The site on this Legionella acyl carrier protein posed a mixed chemical problem. Acidic side chains lay close to exposed hydrocarbon on a largely helical surface, so an antibody Fv had to accommodate charge and nonpolar packing within one footprint. All structures and outcomes below came from computational prediction rather than measurement, and real binding may differ.

Target sequence: MKREQVTERIQELFRDVFDDQSLVIHESMSSSNLATWDSLHHISLLVAIQNEFQIKFSLIEIQDLQNIGSIIDLILQHVNAE

Starting Fv: VH: EVQLVESGGGLVQPGGSLRLSCAASGFTISNKVIHWVRQAPGKGLEWVAYIRVSFGTTYYADSVKGRFTISADTSKNTAYLQMNSLRAEDTAVYYCARLPSRPHRGSESYWGQGTLVTVSS VL: DIQMTQSPSSLSASVGDRVTITCRASQSIISFLAWYQQKPGKAPKLLIYSASSLQSGVPSRFSGSRSGTDFTLTISSLQPEDFATYYCQQVINLPFTFGQGTKVEIK

This is the structural model for those sequences.
């Protein structure tokens, strides 16, 4: 998959999880600069992502996430692995 | 106001095919996940299939994988369950549903009234 | 697949009783658990989402709780309209499996 395809899919997941159809994501967004992104929304996003892409993140991978850009990177690593 | 209406159930012989429809009103399915859940007479609920309509992402229970196909037509605001190679154990009421897509919000949980599929000689 | 084991399979209770139904997940599901009520001939109705959050329009006598992989639905004071079958469902990993159900009968 390409970065644009992953971004388009997670944009919908963010709008769904945050219940905000006007939400537009960008790669620098994180739990530290989006006030509605609390720990429950974070876990809900990761669950939604893992189901959408049929991937499983390790605890270490989850701990290393910094922002939406790092989430996209991680998704691409998993979906493009053989 | 929000409704899901299943149709297309009926009596079919083993090995036969049937297509169920799930017509939505009061909301647009194009950015939603639609599930099919079934319940055999006198038995519990069994999750069957899932579609994320926007991307066409689908998943199936092992009991139906390879025999059932979930799809959607956004121009008709309708999801479908194509059931092939039907068996007696597929006899059930089939529900289409919106299930809680997030663990902290349940306001988007809606079920249709169900359509009966009977697989019998 | 995650197995959801409900207990008891059935119970009888009197109006006003406190009723407890349990559901155990075969692995961690965090709080990704829903409780449904189903009356004969009707579709299931969501009662509880996120293990403990009460769905809008559901009476406050219903509550949910979690301890590890054990989840509990409690009816604090059983009413005649609570005669139904109750199901849990995990919504963390596909396939989104249900418990086998608990039938609640009013004495």
């Amino acid at each position: 998959m390409k970065r644009e395809q992953v971004t388009e899919r997670i944009q919908e997941l963010f709008r769904d999880v945050f219940d905000d159809q006007s939400l537009v994501i960008h790669e620098s967004m994180s739990s530290s600069n989006l006030a509605t992104w609390d720990s429950l929304h974070h876990i809900s996003l990761l669950v939604a992502i893992q189901n959408e892409f049929q991937i499983k993140f390790s605890l270490i991978e989850i701990q290393d996430l910094q922002n939406i850009g790092s989430i996209i990177d991680l998704i691409l690593q998993h979906v493009n692995a053989e | 106001e929000v409704q899901l209406v299943e149709s297309g159930g009926g009596l079919v012989q083993p090995g036969g095919s049937l297509r169920l429809s799930c017509a939505a009103s009061g909301f647009t399915i194009s950015n939603k996940v639609i599930h099919w859940v079934r319940q055999a007479p006198g038995k519990g609920l069994e999750w069957v299939a899932y579609i994320r309509v926007s991307f066409g992402t689908t998943y199936y229970a092992d009991s139906v994988k390879g025999r059932f196909t979930i799809s959607a037509d956004t121009s008709k605001n309708t999801a479908y369950l194509q059931m092939n190679s039907l068996r007696a154990e597929d006899t059930a009421v089939y529900y289409c549903a919106r299930l809680p897509s997030r663990p902290h919000r349940g306001s988007e949980s809606y079920w249709g009234q169900g359509t009966l599929v009977t697989v019998s000689s | 697949d995650i197995q959801m084991t409900q207990s008891p399979s059935s119970l009888s209770a009197s109006v006003g009783d406190r009723v407890t139904i349990t559901c155990r997940a075969s692995q961690s599901i965090i709080s990704f658990l829903a409780w449904y009520q189903q009356k004969p001939g009707k579709a299931p109705k969501l009662l509880i989402y996120s293990a403990s959050s009460l769905q809008s329009g559901v009476p406050s006598r219903f509550s949910g709780s979690r301890s590890g992989t054990d989840f509990t639905l409690t009816i604090s004071s059983l009413q005649p309209e609570d005669f139904a079958t109750y199901y849990c469902q995990q919504v963390i990993n596909l396939p989104f499996t249900f418990g086998q159900g608990t039938k609640v009968e009013i004495k």

Residues were numbered sequentially along each chain, not by an antibody convention. Binder residues are marked VH or VL, and unmarked residues belong to the target. Each design was made from, and compared with, the best so far, called the parent.

## Design 1

Predicted binding after VH Arg52→Gln / VL Leu94→Asn was far weaker. In the parent, VH Arg52 in CDR-H2 formed salt bridges with Glu12 and Glu52, while VL Leu94 in CDR-L3 rested against Asn51. The variant could not be placed reliably. Losing either the charge or the nonpolar packing might have been responsible.

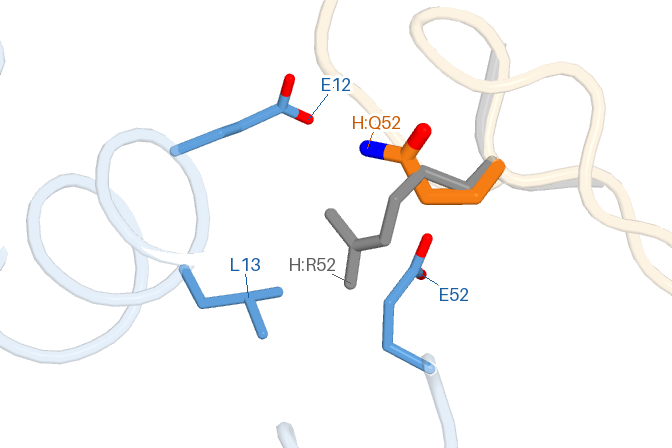
VH Arg52→Gln is overlaid on the parent's pose, with the old side chain gray, the new one orange and target Glu12, Leu13 and Glu52 blue. Dashes in these pictures mark polar contacts in a single prediction; the text counts only contacts that most of the models share.

## Design 2

Following VH Arg52→Lys / VH Ser101→Lys, computed affinity fell sharply, and no dependable binding geometry emerged. Lysine kept the charge at VH 52 but lacked arginine's broad hydrogen-bonding group. VH Ser101 in CDR-H3 had made no lasting contact, yet a long cation there could also have been disruptive.

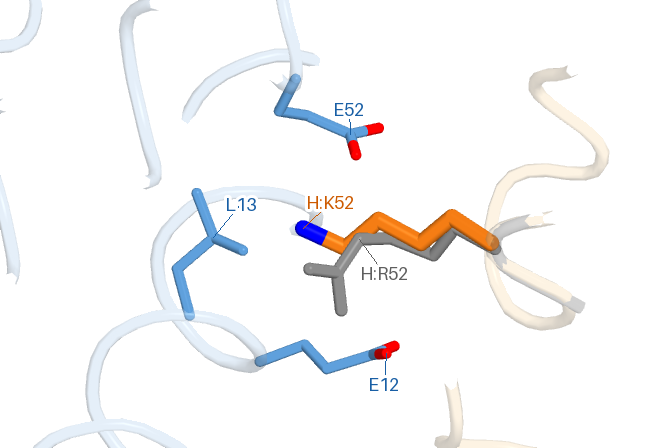
VH Arg52→Lys is overlaid on the parent's pose beside Glu12, Leu13 and Glu52.

## Design 3

Modelled engagement of the target by the VH Arg105→Val / VL Leu94→Lys variant waned severely. VH Arg105 in CDR-H3 had paired with Asp16 and Asp19, which valine could not do, and lysine put a charge where leucine had met Asn51. With the variant's placement uncertain, neither replacement could be singled out.

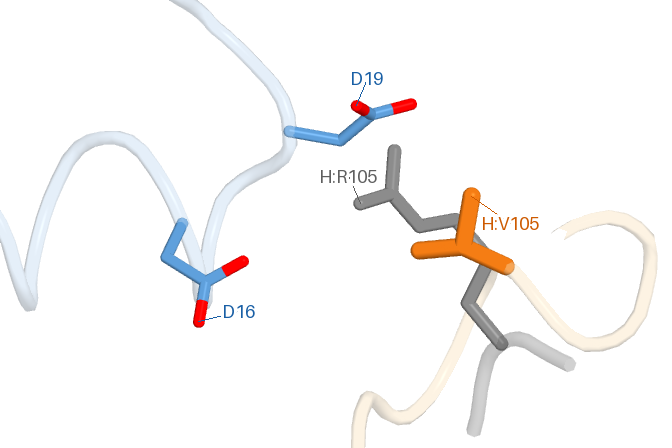
VH Arg105→Val is shown with Asp16 and Asp19.

## Design 4

With VH Tyr59→Asn in place, the binder was expected to bind less well. The CDR-H2 tyrosine had lain against Gln54, whereas asparagine hydrogen-bonded to it, and VL Ile30 gained contact with Ile43. A hydrogen bond that competes with water was probably poor compensation for the ring's broad surface.

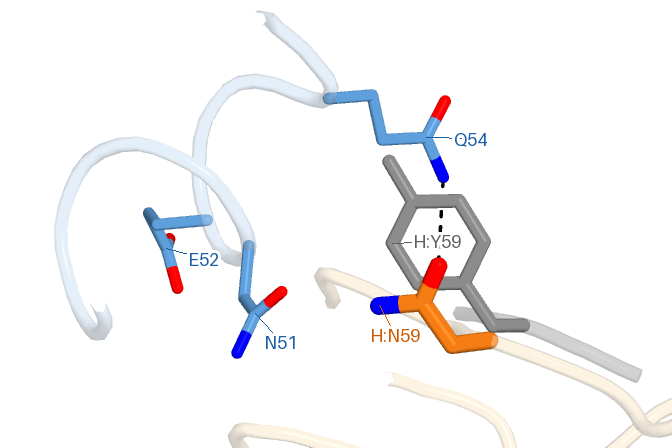
VH Tyr59→Asn is shown near Asn51, Glu52 and Gln54.

## Design 5

All told, the VH Asn31→Arg / VH Tyr59→His / VH Pro103→Ile variant was predicted to bind much more weakly. The replacements removed a CDR-H1 amide that hydrogen-bonded to Gln21, shrank the ring against Gln54, and took away a rigid CDR-H3 proline touching Leu40 and Ser44. The model found no convincing arrangement, leaving the cause unresolved.

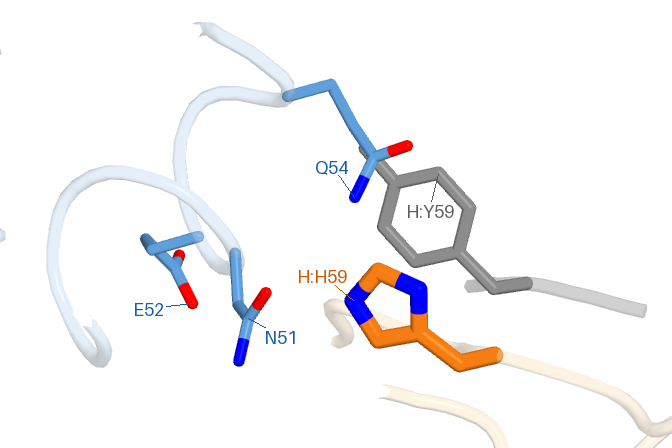
VH Tyr59→His is shown near Asn51, Glu52 and Gln54.

## Design 6

The calculations indicated that VL Asn93→Trp strongly favored complex formation. The CDR-L3 asparagine had only grazed Asn51 and Lys56, but tryptophan lay across Val47, Gln50 and Asn51. VH Arg52 also gained packing against Leu13. The large indole presumably covered helical surface that the small amide had left exposed. This design became the parent.

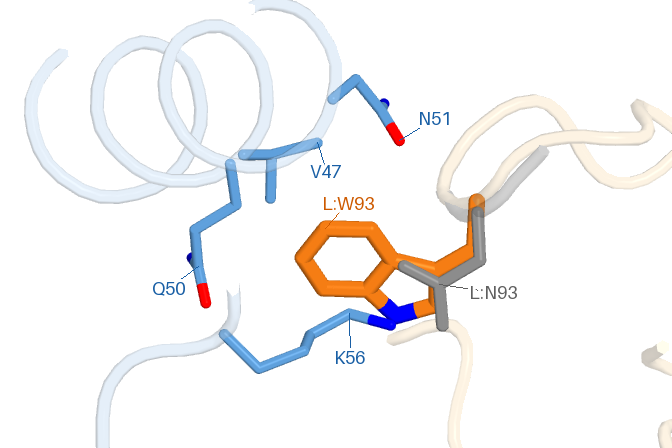
VL Asn93→Trp is shown with Val47, Gln50, Asn51 and Lys56.

## Design 7

Binding after VH Asn31→Thr / VH Lys32→Tyr / VL Trp93→Asp was predicted to be far weaker, with no trustworthy pose. VH Asn31 had bonded to Gln21, while VH Lys32 had no stable contact. Exchanging the indole for a small anion beside Val47 was the likeliest cause, given design 6, although the CDR-H1 replacements may have contributed.

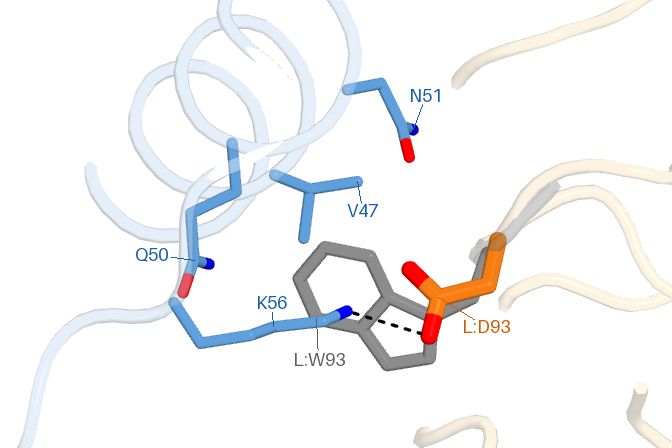
VL Trp93→Asp is shown with Val47, Gln50, Asn51 and Lys56.

## Design 8

Relative to the parent, predicted affinity decreased following VH Glu108→Tyr / VL Phe96→Gln. Tyrosine packed against and hydrogen-bonded to Asp19, where the CDR-H3 glutamate had made no persistent contact. Glutamine lost the phenylalanine's faint touch on Asn51.

Elsewhere, VH Pro103 reached His41 and VL Ile30 replaced VL Phe32 against Ile43, but VH Arg105 let go of Asp16. The new contacts may have come at the cost of rearranging neighboring loops.

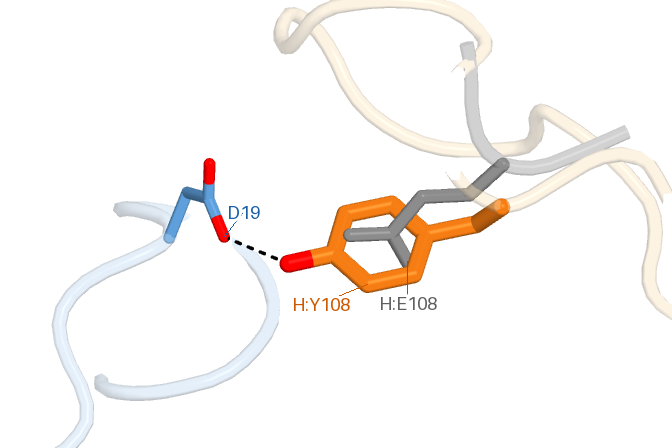
VH Glu108→Tyr is shown with Asp19.

## Design 9

Engagement by the VH Arg52→Glu variant waned in the model. In this parent, the arginine packed against Leu13 and paired with Asp16 and Glu52. With glutamate, the binder adopted a different pose, in which the new carboxylate paired with Arg15 but lay near the like charge of Glu12. This single replacement suggested that the acidic patch called for a cation.

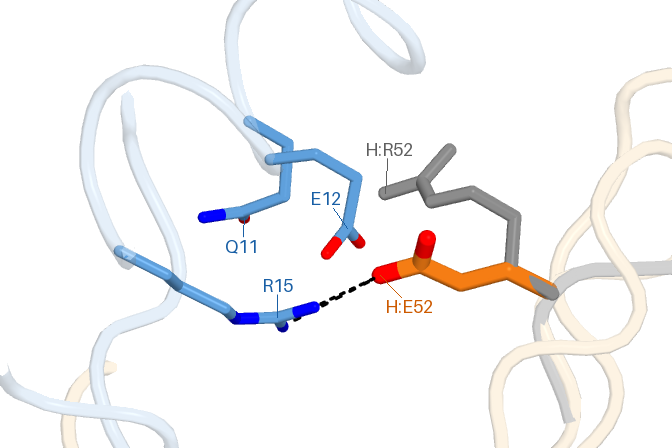
VH Arg52→Glu is shown with Gln11, Glu12 and Arg15, the parent overlaid on the new pose.

## Design 10

With VH Arg102→Lys / VH Pro103→Leu, the binder was expected to hold the target less well. The arginine had touched Val17, whereas lysine lay against Ser44 and Val47. Leucine kept proline's contacts with Leu40 and Ser44 and added His41. However, VH Arg52 lost Leu13, and VH Arg105 lost its hydrogen bond to the Asp16 backbone. A shift in CDR-H3, perhaps from losing proline's constraint, was one plausible explanation.

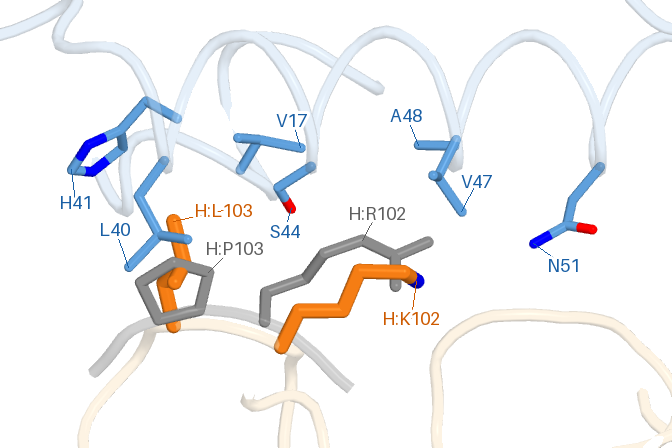
VH Arg102→Lys / VH Pro103→Leu is shown with Val17, Leu40, His41, Ser44 and Val47.

## Design 11

Overall, the VH Asn31→Ile / VH Phe55→Leu variant bound more strongly in the prediction. Isoleucine packed against Gln21 in place of a hydrogen bond, and leucine in CDR-H2 retained phenylalanine's contacts with Arg9 and Glu12. VH Thr57 gained a hydrogen bond to Arg9, while VH Arg105 lost its bonds to Asp16. The aliphatic side chains may have fitted better against the carbon portions of these polar residues, though their contributions were not separated. Both were carried forward.

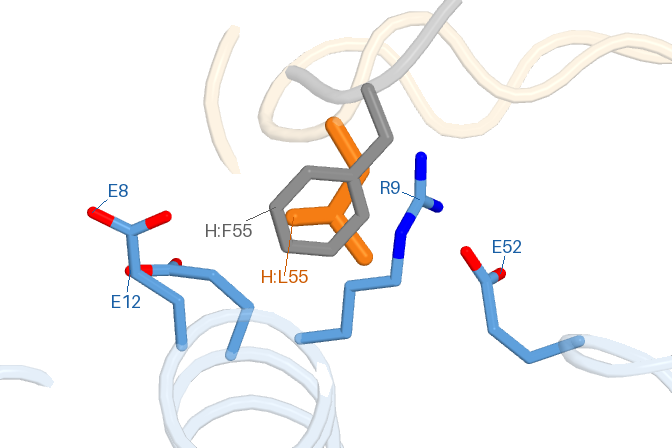
VH Phe55→Leu is shown with Glu8, Arg9, Glu12 and Glu52.

## Design 12

The calculations found VH His104→Phe roughly neutral toward complex formation. Both rings rested against Leu40 and His41, suggesting that this CDR-H3 contact did not depend on histidine's polar nitrogens. The parent was retained.

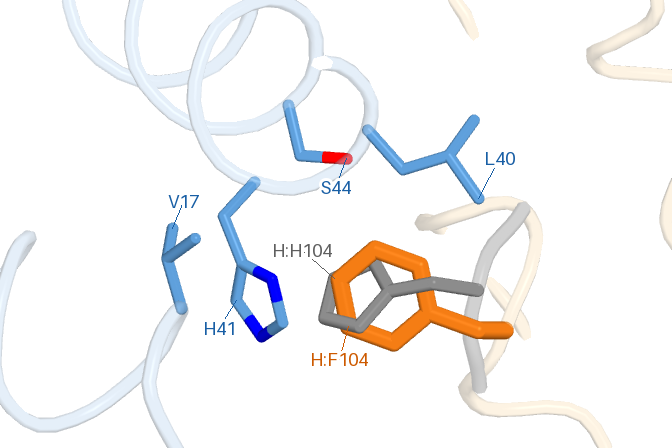
VH His104→Phe is shown with Val17, Leu40, His41 and Ser44.

## Design 13

Predicted binding after VH Ser54→Arg / VH His104→Thr / VH Arg105→Ile was stronger. Serine in CDR-H2 had simply touched Glu12, while arginine added a salt bridge to it and a hydrogen bond to Gln21. Threonine preserved packing against Leu40 and His41 and hydrogen-bonded to the Val17 backbone. Isoleucine gave up the salt bridge to Asp19 and only brushed Asp16, Val17 and Asp19.

The new polar contacts plausibly outweighed that loss, and the Asp19 pairing appeared dispensable in this setting. All three replacements passed into the new parent.

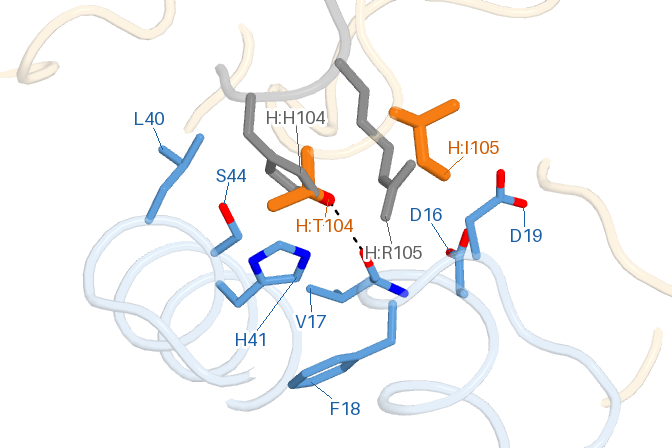
VH His104→Thr / VH Arg105→Ile is shown with Asp16, Val17, Asp19, Leu40 and His41.

## Design 14

Computed affinity declined following VH Tyr59→Gln / VH Thr104→Asn. Glutamine kept contact with Gln54 and hydrogen-bonded to it and to the Asn51 backbone. Asparagine still touched Leu40 and His41, but bonded to His41 instead of the Val17 backbone. VH Thr57 lost its bond to Arg9, VL Trp93 lost contact with Lys56, and VH Arg54 approached the like-charged Arg15. As in design 4, an amide seemed a poor substitute for tyrosine, though either replacement could have mattered.

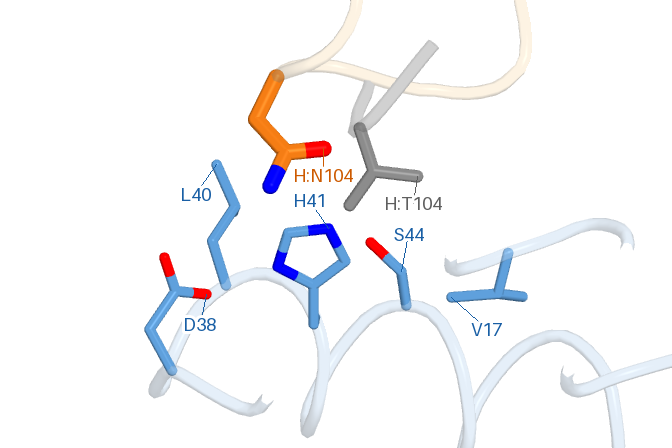
VH Thr104→Asn is shown with Val17, Asp38, Leu40, His41 and Ser44.

## Design 15

With VH Ile31→Tyr / VH Leu55→Arg / VH Thr57→Arg in place, the binder was expected to bind far worse. Tyrosine still packed against Gln21, but VH Arg55 lost leucine's packing against Arg9 and scarcely reached Glu12. VH Arg57 traded threonine's hydrogen bonds to Arg9 and Glu52 for a salt bridge to Glu52, and pressed its charge close to Arg9. VH Tyr59 gained contact with Glu52, while VH Arg54 lost Gln21. Crowding cations around Arg9 was a likely liability.

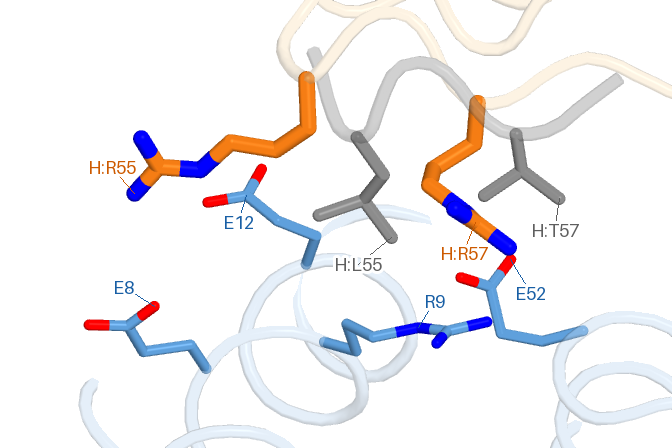
VH Leu55→Arg / VH Thr57→Arg is shown with Glu8, Arg9, Glu12 and Glu52.

## What the target favored

Design 13 was the best overall, with a confidently modelled interface and far stronger predicted binding than the starting Fv. It carried VH Asn31→Ile / VH Ser54→Arg / VH Phe55→Leu / VH His104→Thr / VH Arg105→Ile / VL Asn93→Trp.

Final Fv: VH: EVQLVESGGGLVQPGGSLRLSCAASGFTISIKVIHWVRQAPGKGLEWVAYIRVRLGTTYYADSVKGRFTISADTSKNTAYLQMNSLRAEDTAVYYCARLPSRPTIGSESYWGQGTLVTVSS VL: DIQMTQSPSSLSASVGDRVTITCRASQSIISFLAWYQQKPGKAPKLLIYSASSLQSGVPSRFSGSRSGTDFTLTISSLQPEDFATYYCQQVIWLPFTFGQGTKVEIK

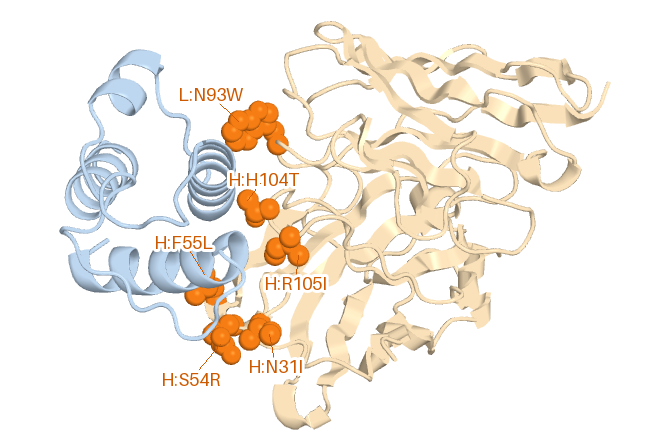
The final complex is shown with the target pale blue, the binder pale orange and the side chains that differ from the start as orange spheres.

The predictions favored a large aromatic at VL 93, covering Val47, Gln50, Asn51 and Lys56. This was the clearest single gain. Beside it, nonpolar VL Ile30, VL Ile92 and VL Leu94 met Ile43, Val47 and Asn51.

On the acidic side, the favored design placed arginines at VH 52, 54 and 102 against Glu12, Asp16 and Glu52. Around them it used aliphatic residues at VH 31 and 55, threonine at VH 57, and tyrosine at VH 59. VH Pro103 and VH Thr104 covered the Leu40 region, where position 104 accepted either a ring or threonine.

The predictions argued against an anion at VH 52 and against trading the VH 59 ring for an amide. Less certainly, because the replacements came in groups, they disfavored polar residues at VL 94, an anion at VL 93, loss of VH Pro103, and extra positive charge beside Arg9.